Reshaping a nanobody against the C-terminal domain of Uup

The target is an ABC transporter Uup C-terminal domain-containing protein from Bacilli: MNELQYENNLVLLGQLRDQLQRLEETDYMTAYYKGYSASGATLEEIKAELQMLEAQIHKLEEELDDFEW

The starting binder is a 126-residue nanobody: QVQLVESGGGPVEAGGSLRLSCAASGRTRSARALAWFRQAPGKEREFLSVLGKYDPNASIADSVKGRFTMSRDPAKITVYLQMNGLKPEDTAVYYCAASRTVSPLKARLPESYADWGQGTQVTVSS

Predicted complex (target, then binder):
């Protein structure tokens, strides 16, 4: 992985983590209380999206992980 | 799994500063977040700060923002909590914790952390 690819992956990781936070804080609560999110997703669809997004983030971190902390 | 050892606590006068250290060892490669919490007697554990493995900056709780900062040692698996402007209300046992979570929201919750240090006491006198 070259320097540009590494930096692009870090940017992507930040974007995915931001998406995860928005999904957890906003869409989940809206779907929980109103039956669907602003985009029309049900609570079950939101839960599935959360699982997929967390897996995506874990996979990206594994591709980046060449060191101990 | 991950062994965590806090140090640097002790008595300090109000307005003073302390730097806490947390040395991590064991299976540290699996950790995705290192965090600081504190617990005053009779209260629940309070989130203070967290640093994700790939995050350039720590997240800090609003209650201590501007006074506390978190950092990591570039040479060893150690994170620090720099505490400035200490108040008697900051008196607590301070804990370091490690989690596999990648969720920024879950990283603020004590129940997301599987590995904990034994804590270091900070006592701020008037």
């Amino acid at each position: 992985m070259n320097e540009l690819q590494y930096e692009n992956n870090l940017v992507l990781l930040g974007q995915l983590r931001d998406q995860l936070q928005r999904l957890e804080e906003t869409d989940y609560m809206t779907a929980y209380y109103k039956g669907y999110s602003a985009s029309g997703a049900t609570l079950e669809e939101i839960k599935a999206e959360l699982q997929m997004l967390e897996a995506q983030i874990h996979k990206l971190e594994e591709e980046l992980d060449d060191f101990e902390w | 799994q991950v062994q965590l050892v806090e140090s640097g606590g002790g008595p300090v006068e109000a307005g003073g500063s302390l730097r806490l250290s947390c040395a991590a060892s064991g299976r540290t490669r699996s950790a995705r977040a290192l965090a600081w919490f504190r617990q005053a007697p009779g209260k629940e554990r309070e989130f203070l700060s967290v640093l994700g493995k790939y995050d350039p900056n720590a997240s800090i709780a609003d209650s201590v923002k501007g006074r506390f900062t978190m950092s990591r040692d570039p040479a060893k698996i150690t994170v620090y909590l720099q505490m400035n402007g200490l108040k008697p209300e900051d008196t607590a046992v301070y804990y370091c914790a490690a989690s596999r979570t990648v969720s920024p929201l879950k990283a603020r919750l004590p129940e997301s952390y599987a590995d904990w240090g034994q804590g270091t006491q900070v006592t701020v006198s008037s």

The site spans the target's helices, from L13 to E25 and from E54 to L64, and its tail, D65 to W69. It mixes acidic and hydrophobic side chains with the basic R17. Numbering is sequential along each chain, with no antibody scheme. All structures and outcomes here are computed predictions, not measurements. Each round changes the template, the best binder so far.

Round 1 changes Y to G at position 54 in CDR2 and P to G at position 104 in CDR3. The predicted verdict is detrimental. The binder's Y54 lies against the target's L13, E61 and L64, while P104 only grazes R17, L20 and Q21. The variant has no reliable placement, perhaps because glycine removes that surface and loosens both loops.

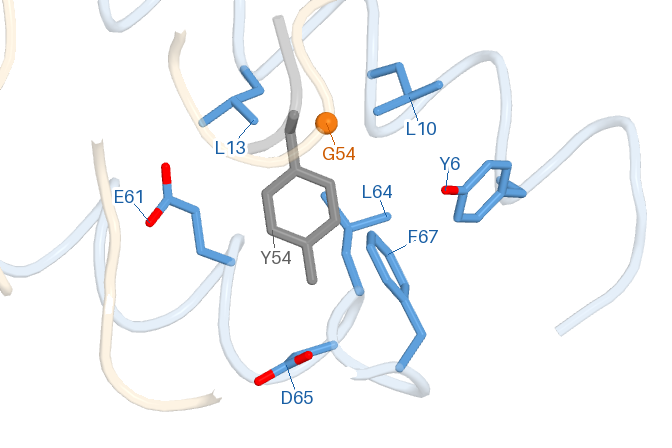
Y to G at position 54, overlaid on the template's pose near L13, E61 and L64, with the old side chain gray, the new orange and the target blue. Throughout, dashed lines are the polar contacts of just the one model drawn; the text follows the consensus of the predictions, so the two can differ.

Round 2 tries R to H at position 29 in CDR1, Y to D at 54 and V to R at 102 in CDR3. The bottom line is poorer predicted binding, with an uncertain pose. The template's R29 forms a salt bridge with the target's D65, and V102 nestles against the target's E54, I57 and H58. Aspartate at 54 would bring negative charge near the target's acidic E61, one possible cause.

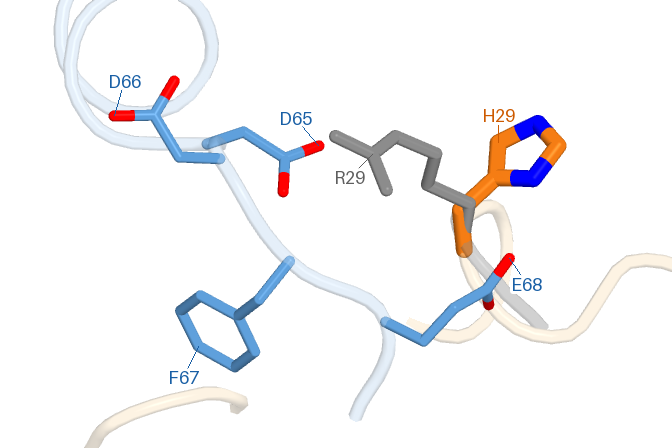
R to H at position 29, overlaid on the template's pose near the target's D65 and E68.

Round 3 changes L to S at position 34 in CDR1 and K to F at 53 in CDR2. Together they should weaken binding. Both original residues touch the target's W69, and K53 also pairs with D65 and hydrogen-bonds to the F67 backbone. No dependable pose emerges; serine offers little hydrophobic surface, and phenylalanine cannot supply lysine's polar bonds.

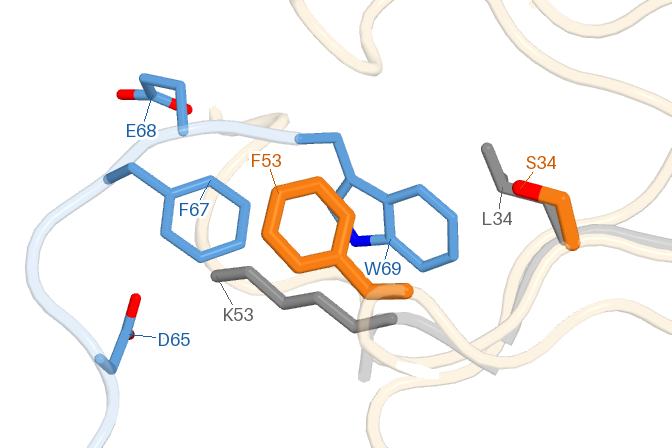
K to F at position 53 and L to S at 34, overlaid on the template's pose near the target's D65, F67 and W69.

In round 4, A to P at position 33 in CDR1 and Y to W at 54 leave the binder less sticky in the model. A33 only brushes the target's W69. With the pose unresolved, we can only suspect that proline strains the loop or that tryptophan is too bulky for tyrosine's place.

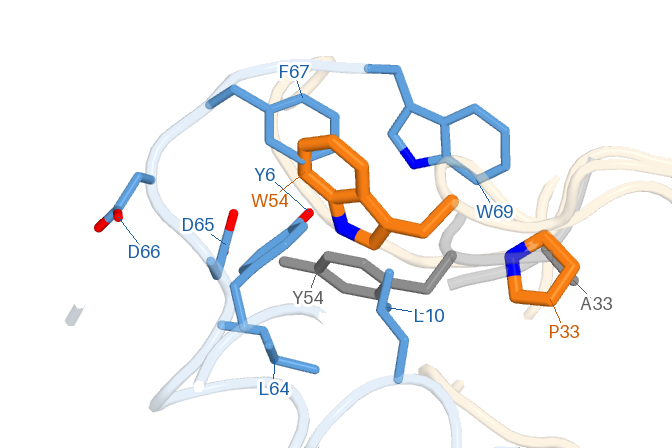
Y to W at position 54 and A to P at 33, overlaid on the template's pose near the target's L64 and W69.

Round 5 combines R to Y at position 29, K to I at 53 and Y to L at 54. The variant is predicted to perform worse than the template and has no settled placement. It gives up both positive charges paired with the target's D65 and the ring beside L64, so several causes are plausible.

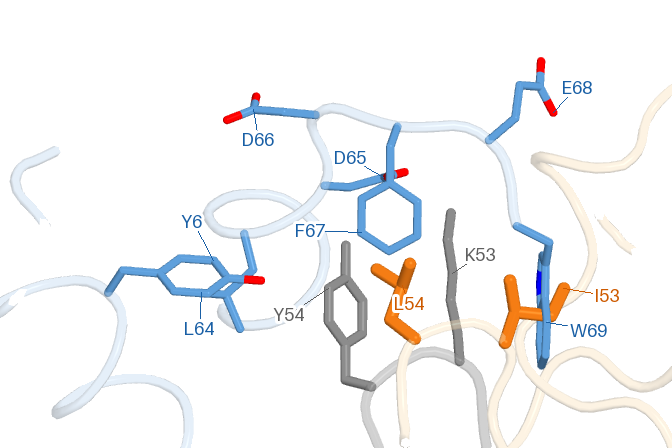
Y to L at position 54 and K to I at 53, overlaid on the template's pose near the target's L64, D65 and W69.

Round 6 changes A to V at position 33 and V to T at 102. The computed effect is harmful, and the pose is unreliable. Threonine resembles valine in shape but would put a hydroxyl near the target's hydrophobic I57, while valine at 33 may crowd the space by W69.

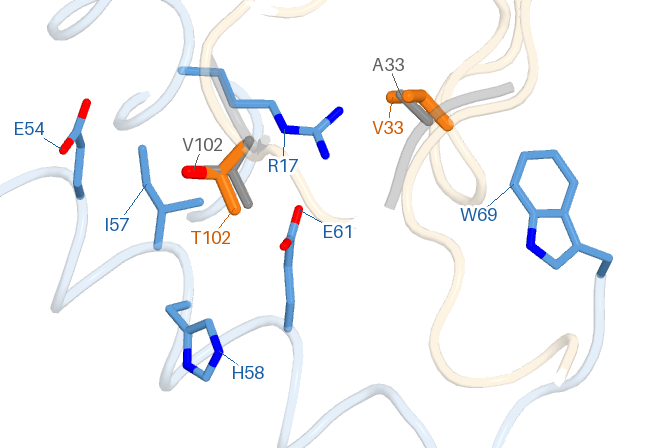
V to T at position 102 and A to V at 33, with the target's I57, H58 and W69.

Round 7 tries Y to F at position 54 and P to F at 104. The result is greatly improved predicted binding. F54 keeps tyrosine's contact with the target's L13, E61 and L64, though its hydrogen bonds are gone. F104 rests against the target's R17, L20 and Q21, which proline hardly reached, and its backbone hydrogen-bonds to E24. This added contact may outweigh the salt bridges lost at the binder's R29 and K106, although neither change is tested alone. Both enter the template.

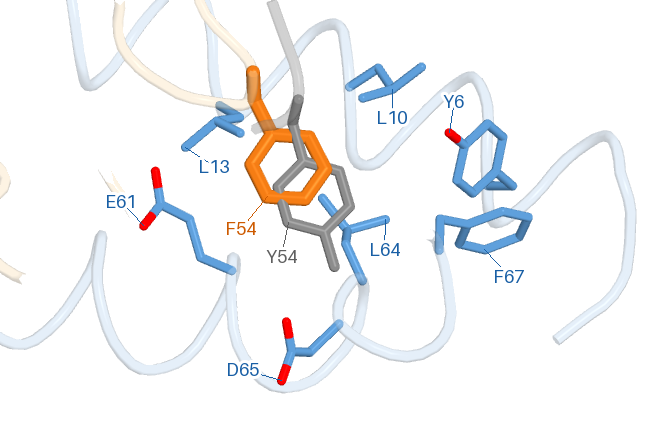
Y to F at position 54, with the target's L13, E61 and L64.

Round 8 brings R to K at position 29, A to P at 31 in CDR1 and S to T at 103 in CDR3. These should make binding much weaker, and no trustworthy pose appears. In the template, R29 touches the target's D66, the A31 backbone hydrogen-bonds to W69, and S103 bonds to E24. Proline lacks a backbone NH, which could disrupt the link to W69.

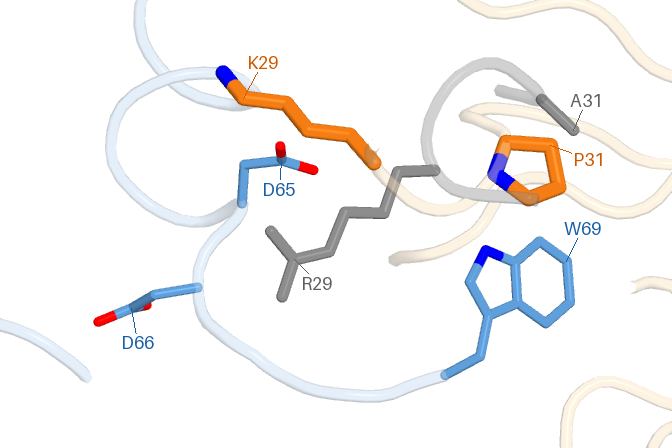
R to K at position 29 and A to P at 31, with the target's D65, D66 and W69.

In round 9, L to I at position 34 and D to E at 55 in CDR2 make the modelled binder far less sticky. L34 contacts the target's W69, and D55 forms a salt bridge with R17. Both changes preserve chemistry, yet the pose becomes uncertain, suggesting that shape or reach matters at one position or both.

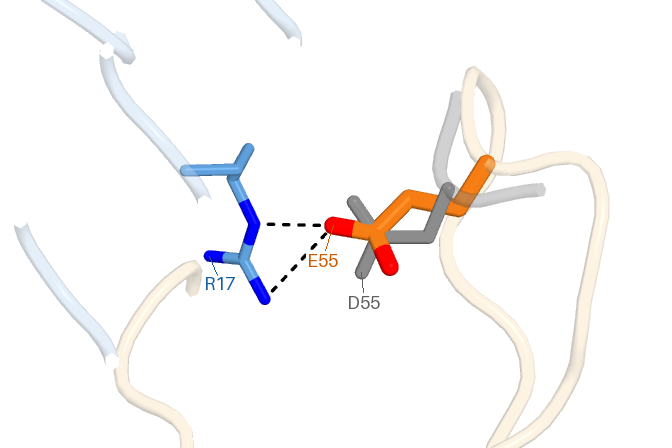
D to E at position 55, with the target's R17.

Round 10 changes A to M at position 33 and F to K at 104. The prediction falls far below the template. M33, like alanine, only skims the target's W69, while K104 makes no lasting contact where the ring covered R17, L20 and Q21. The binder's K53, V102 and L105 also lose hydrogen bonds, and gains at R32, K53 and D55 do not compensate. Lysine probably suits a partly hydrophobic patch beside an arginine poorly.

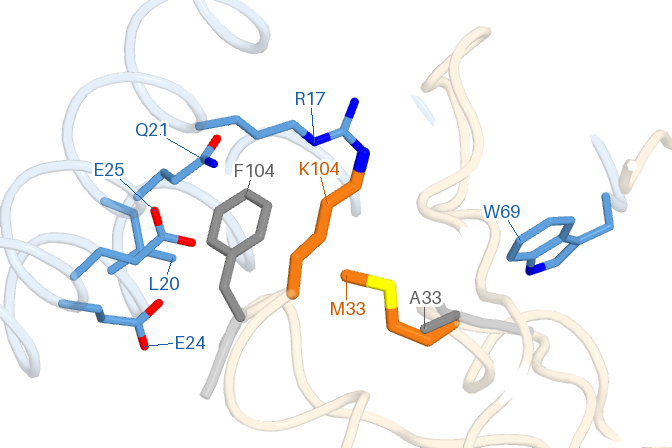
F to K at position 104 and A to M at 33, with the target's R17, L20, Q21 and W69.

Round 11 combines A to F at position 33, L to G at 34 and L to R at 51 in CDR2. The predicted verdict is strongly detrimental. L34 sits against the target's W69, with A33 and L51 at its fringe. The variant cannot be placed reliably, possibly because the changes reshape the hydrophobic surroundings of that tryptophan.

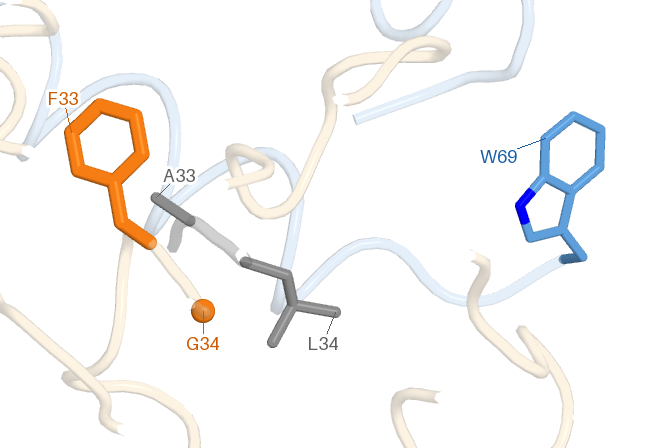
L to G at position 34 and A to F at 33, with the target's W69.

Round 12 tries A to V at position 31 and K to V at 53. Predicted binding is much poorer, with the pose in doubt. Valine cannot reproduce K53's hydrogen bond to the target's F67 backbone, and extra bulk at 31 might disturb the backbone bond to W69.

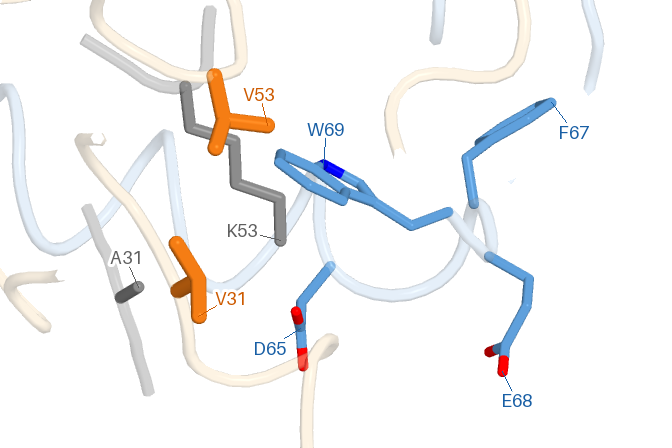
K to V at position 53 and A to V at 31, with the target's F67 and W69.

Round 13 changes R to I at position 32 in CDR1 and G to H at 52 in CDR2. Binding should be about the same. I32 loses arginine's salt bridge and only grazes the target's E61 and W69. H52 touches and hydrogen-bonds to the target's R17, whereas glycine merely bordered W69. Loss and gain may cancel, and the template stays unchanged.

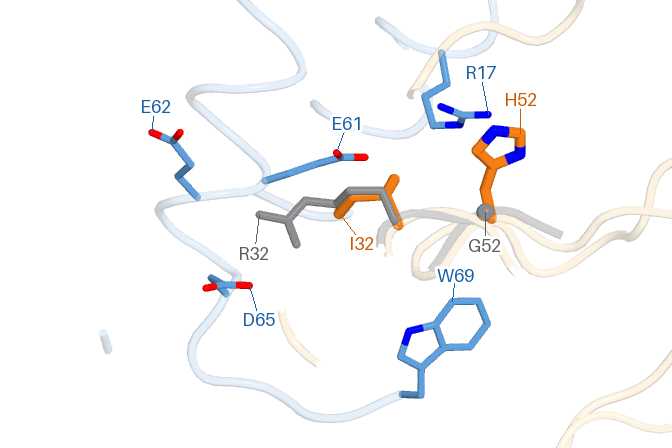
R to I at position 32 and G to H at 52, with the target's R17 and E61.

In round 14, A to V at position 31 and L to D at 105 in CDR3 sharply reduce predicted stickiness. L105 leans on the target's E24 and hydrogen-bonds to it through its backbone. Aspartate could repel that glutamate, but the pose is unresolved, and valine at 31 was also part of round 12's loss.

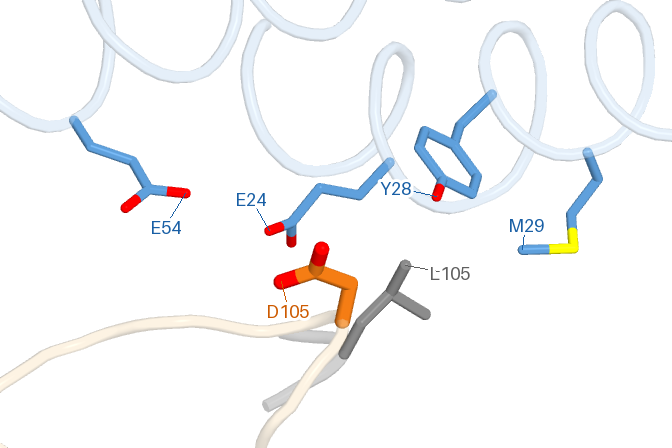
L to D at position 105, overlaid on the template's pose near the target's E24 and Y28.

Round 15 combines G to F at position 52, L to I at 105 and K to R at 106 in CDR3. The variant is predicted to perform far better than the template. F52 lies against the target's R17, where a ring can favorably meet arginine's flat, charged group. I105 keeps leucine's contacts with E24, and R106, like lysine, hardly touches the target's E54. The binder's R32 gains contact with E61, while V102 loses its backbone bond to R17. F52 is a plausible contributor, but is not isolated. All three are carried forward.

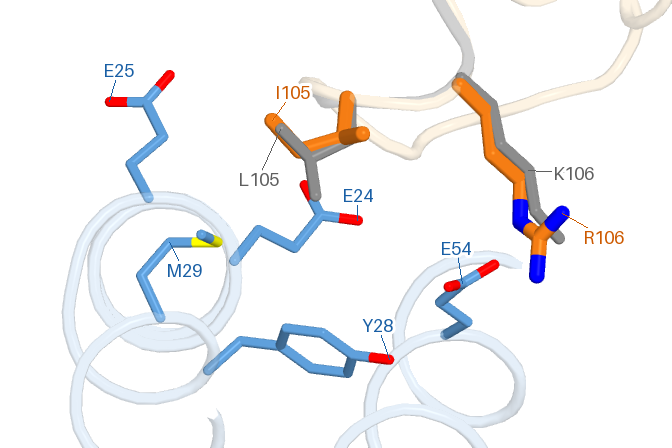
L to I at position 105 and K to R at 106, with the target's E24 and E54.

Round 16 changes R to Q at position 29 and L to M at 34. The computed effect is beneficial. Arginine here touches the target's D65 and bonds to its backbone; Q29 also touches and bonds to D65, and adds a hydrogen bond to the F67 backbone. M34 retains the W69 contact. The binder's A31 and K53 gain contact with W69 and F67 respectively, while I77 leaves W69. The pair may fit the tail more snugly, and both join the template.

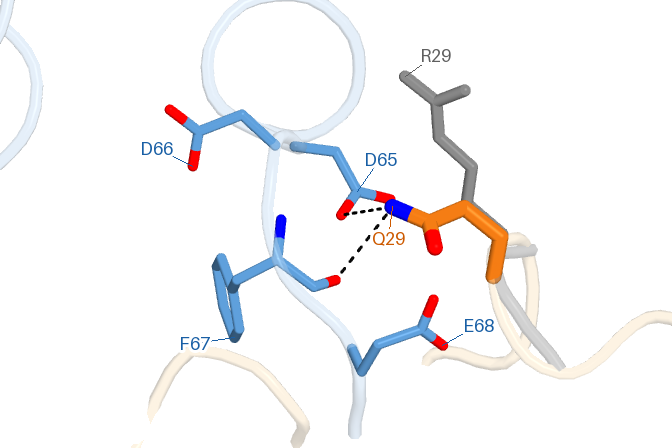
R to Q at position 29, with the target's D65 and F67.

Round 17 tries S to T at position 103 and F to L at 104. The outcome is far poorer predicted binding, without a credible pose. Threonine's extra methyl might disturb serine's hydrogen bond to the target's E24, and leucine lacks the broad ring that covers R17, L20 and Q21.

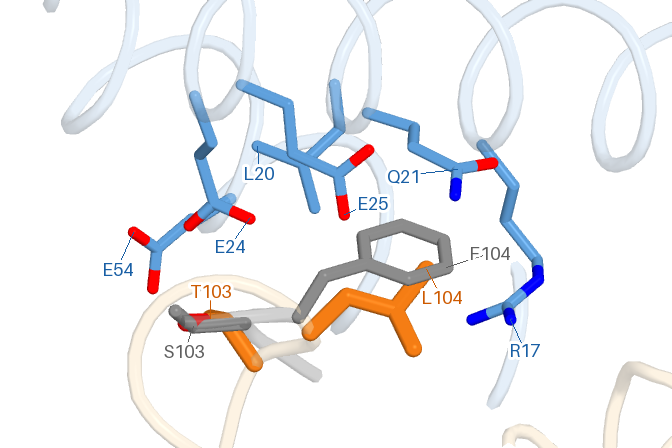
F to L at position 104 and S to T at 103, overlaid on the template's pose near the target's R17, L20, Q21 and E24.

Round 18 changes L to S at position 51, F to M at 54 and V to I at 102. These should weaken binding greatly, and the placement is uncertain. Methionine may not fill the ring's space among the target's L13, E61, L64, D65 and F67. Isoleucine could also crowd I57 and H58, and serine removes hydrophobic surface near W69.

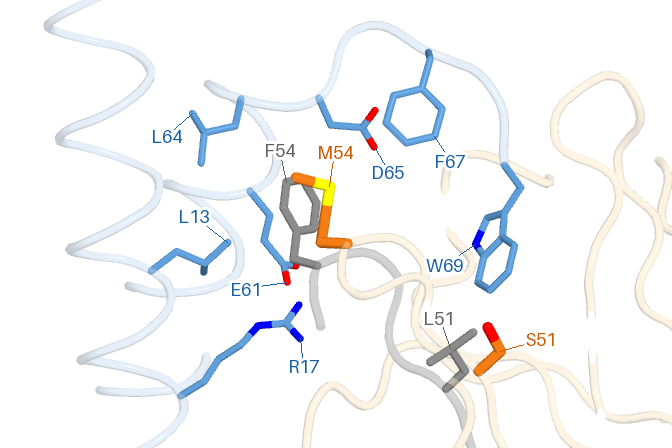
F to M at position 54 and L to S at 51, overlaid on the template's pose near the target's L13, L64 and W69.

The best design is the template from round 16, predicted to bind far better than the start, with a confidently modelled interface: QVQLVESGGGPVEAGGSLRLSCAASGRTQSARAMAWFRQAPGKEREFLSVLFKFDPNASIADSVKGRFTMSRDPAKITVYLQMNGLKPEDTAVYYCAASRTVSFIRARLPESYADWGQGTQVTVSS

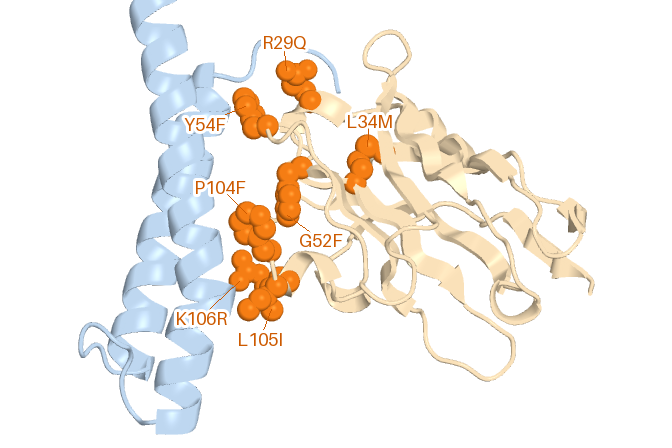
The final complex, with the target pale blue, the binder pale orange and side chains that differ from the start as orange spheres.

For this target, the predictions favor phenylalanine at three binder positions: 52 against the target's R17, 54 against L13 and L64, and 104 across R17, L20 and Q21. At the target's tail, they favor Q29 and K53 for hydrogen bonds, a small A31, and M34 beside W69. In the final model, the binder's R32, K53, D55 and R106 form salt bridges with the target's E61 and D65, D65, R17 and E54, respectively. A compact V102 meets the target's I57 and H58, while S103 and the hydrophobic I105 engage E24.

The predictions discourage replacing the rings at 54 and 104 with non-aromatic residues, making 53 hydrophobic, enlarging 31 or 33, and placing acids beside the target's acids. Even conservative changes at 55, 102 and 103 appear only in poorer variants. Because every round combines changes, these preferences are inferences about combinations, and any single position remains to be tested alone.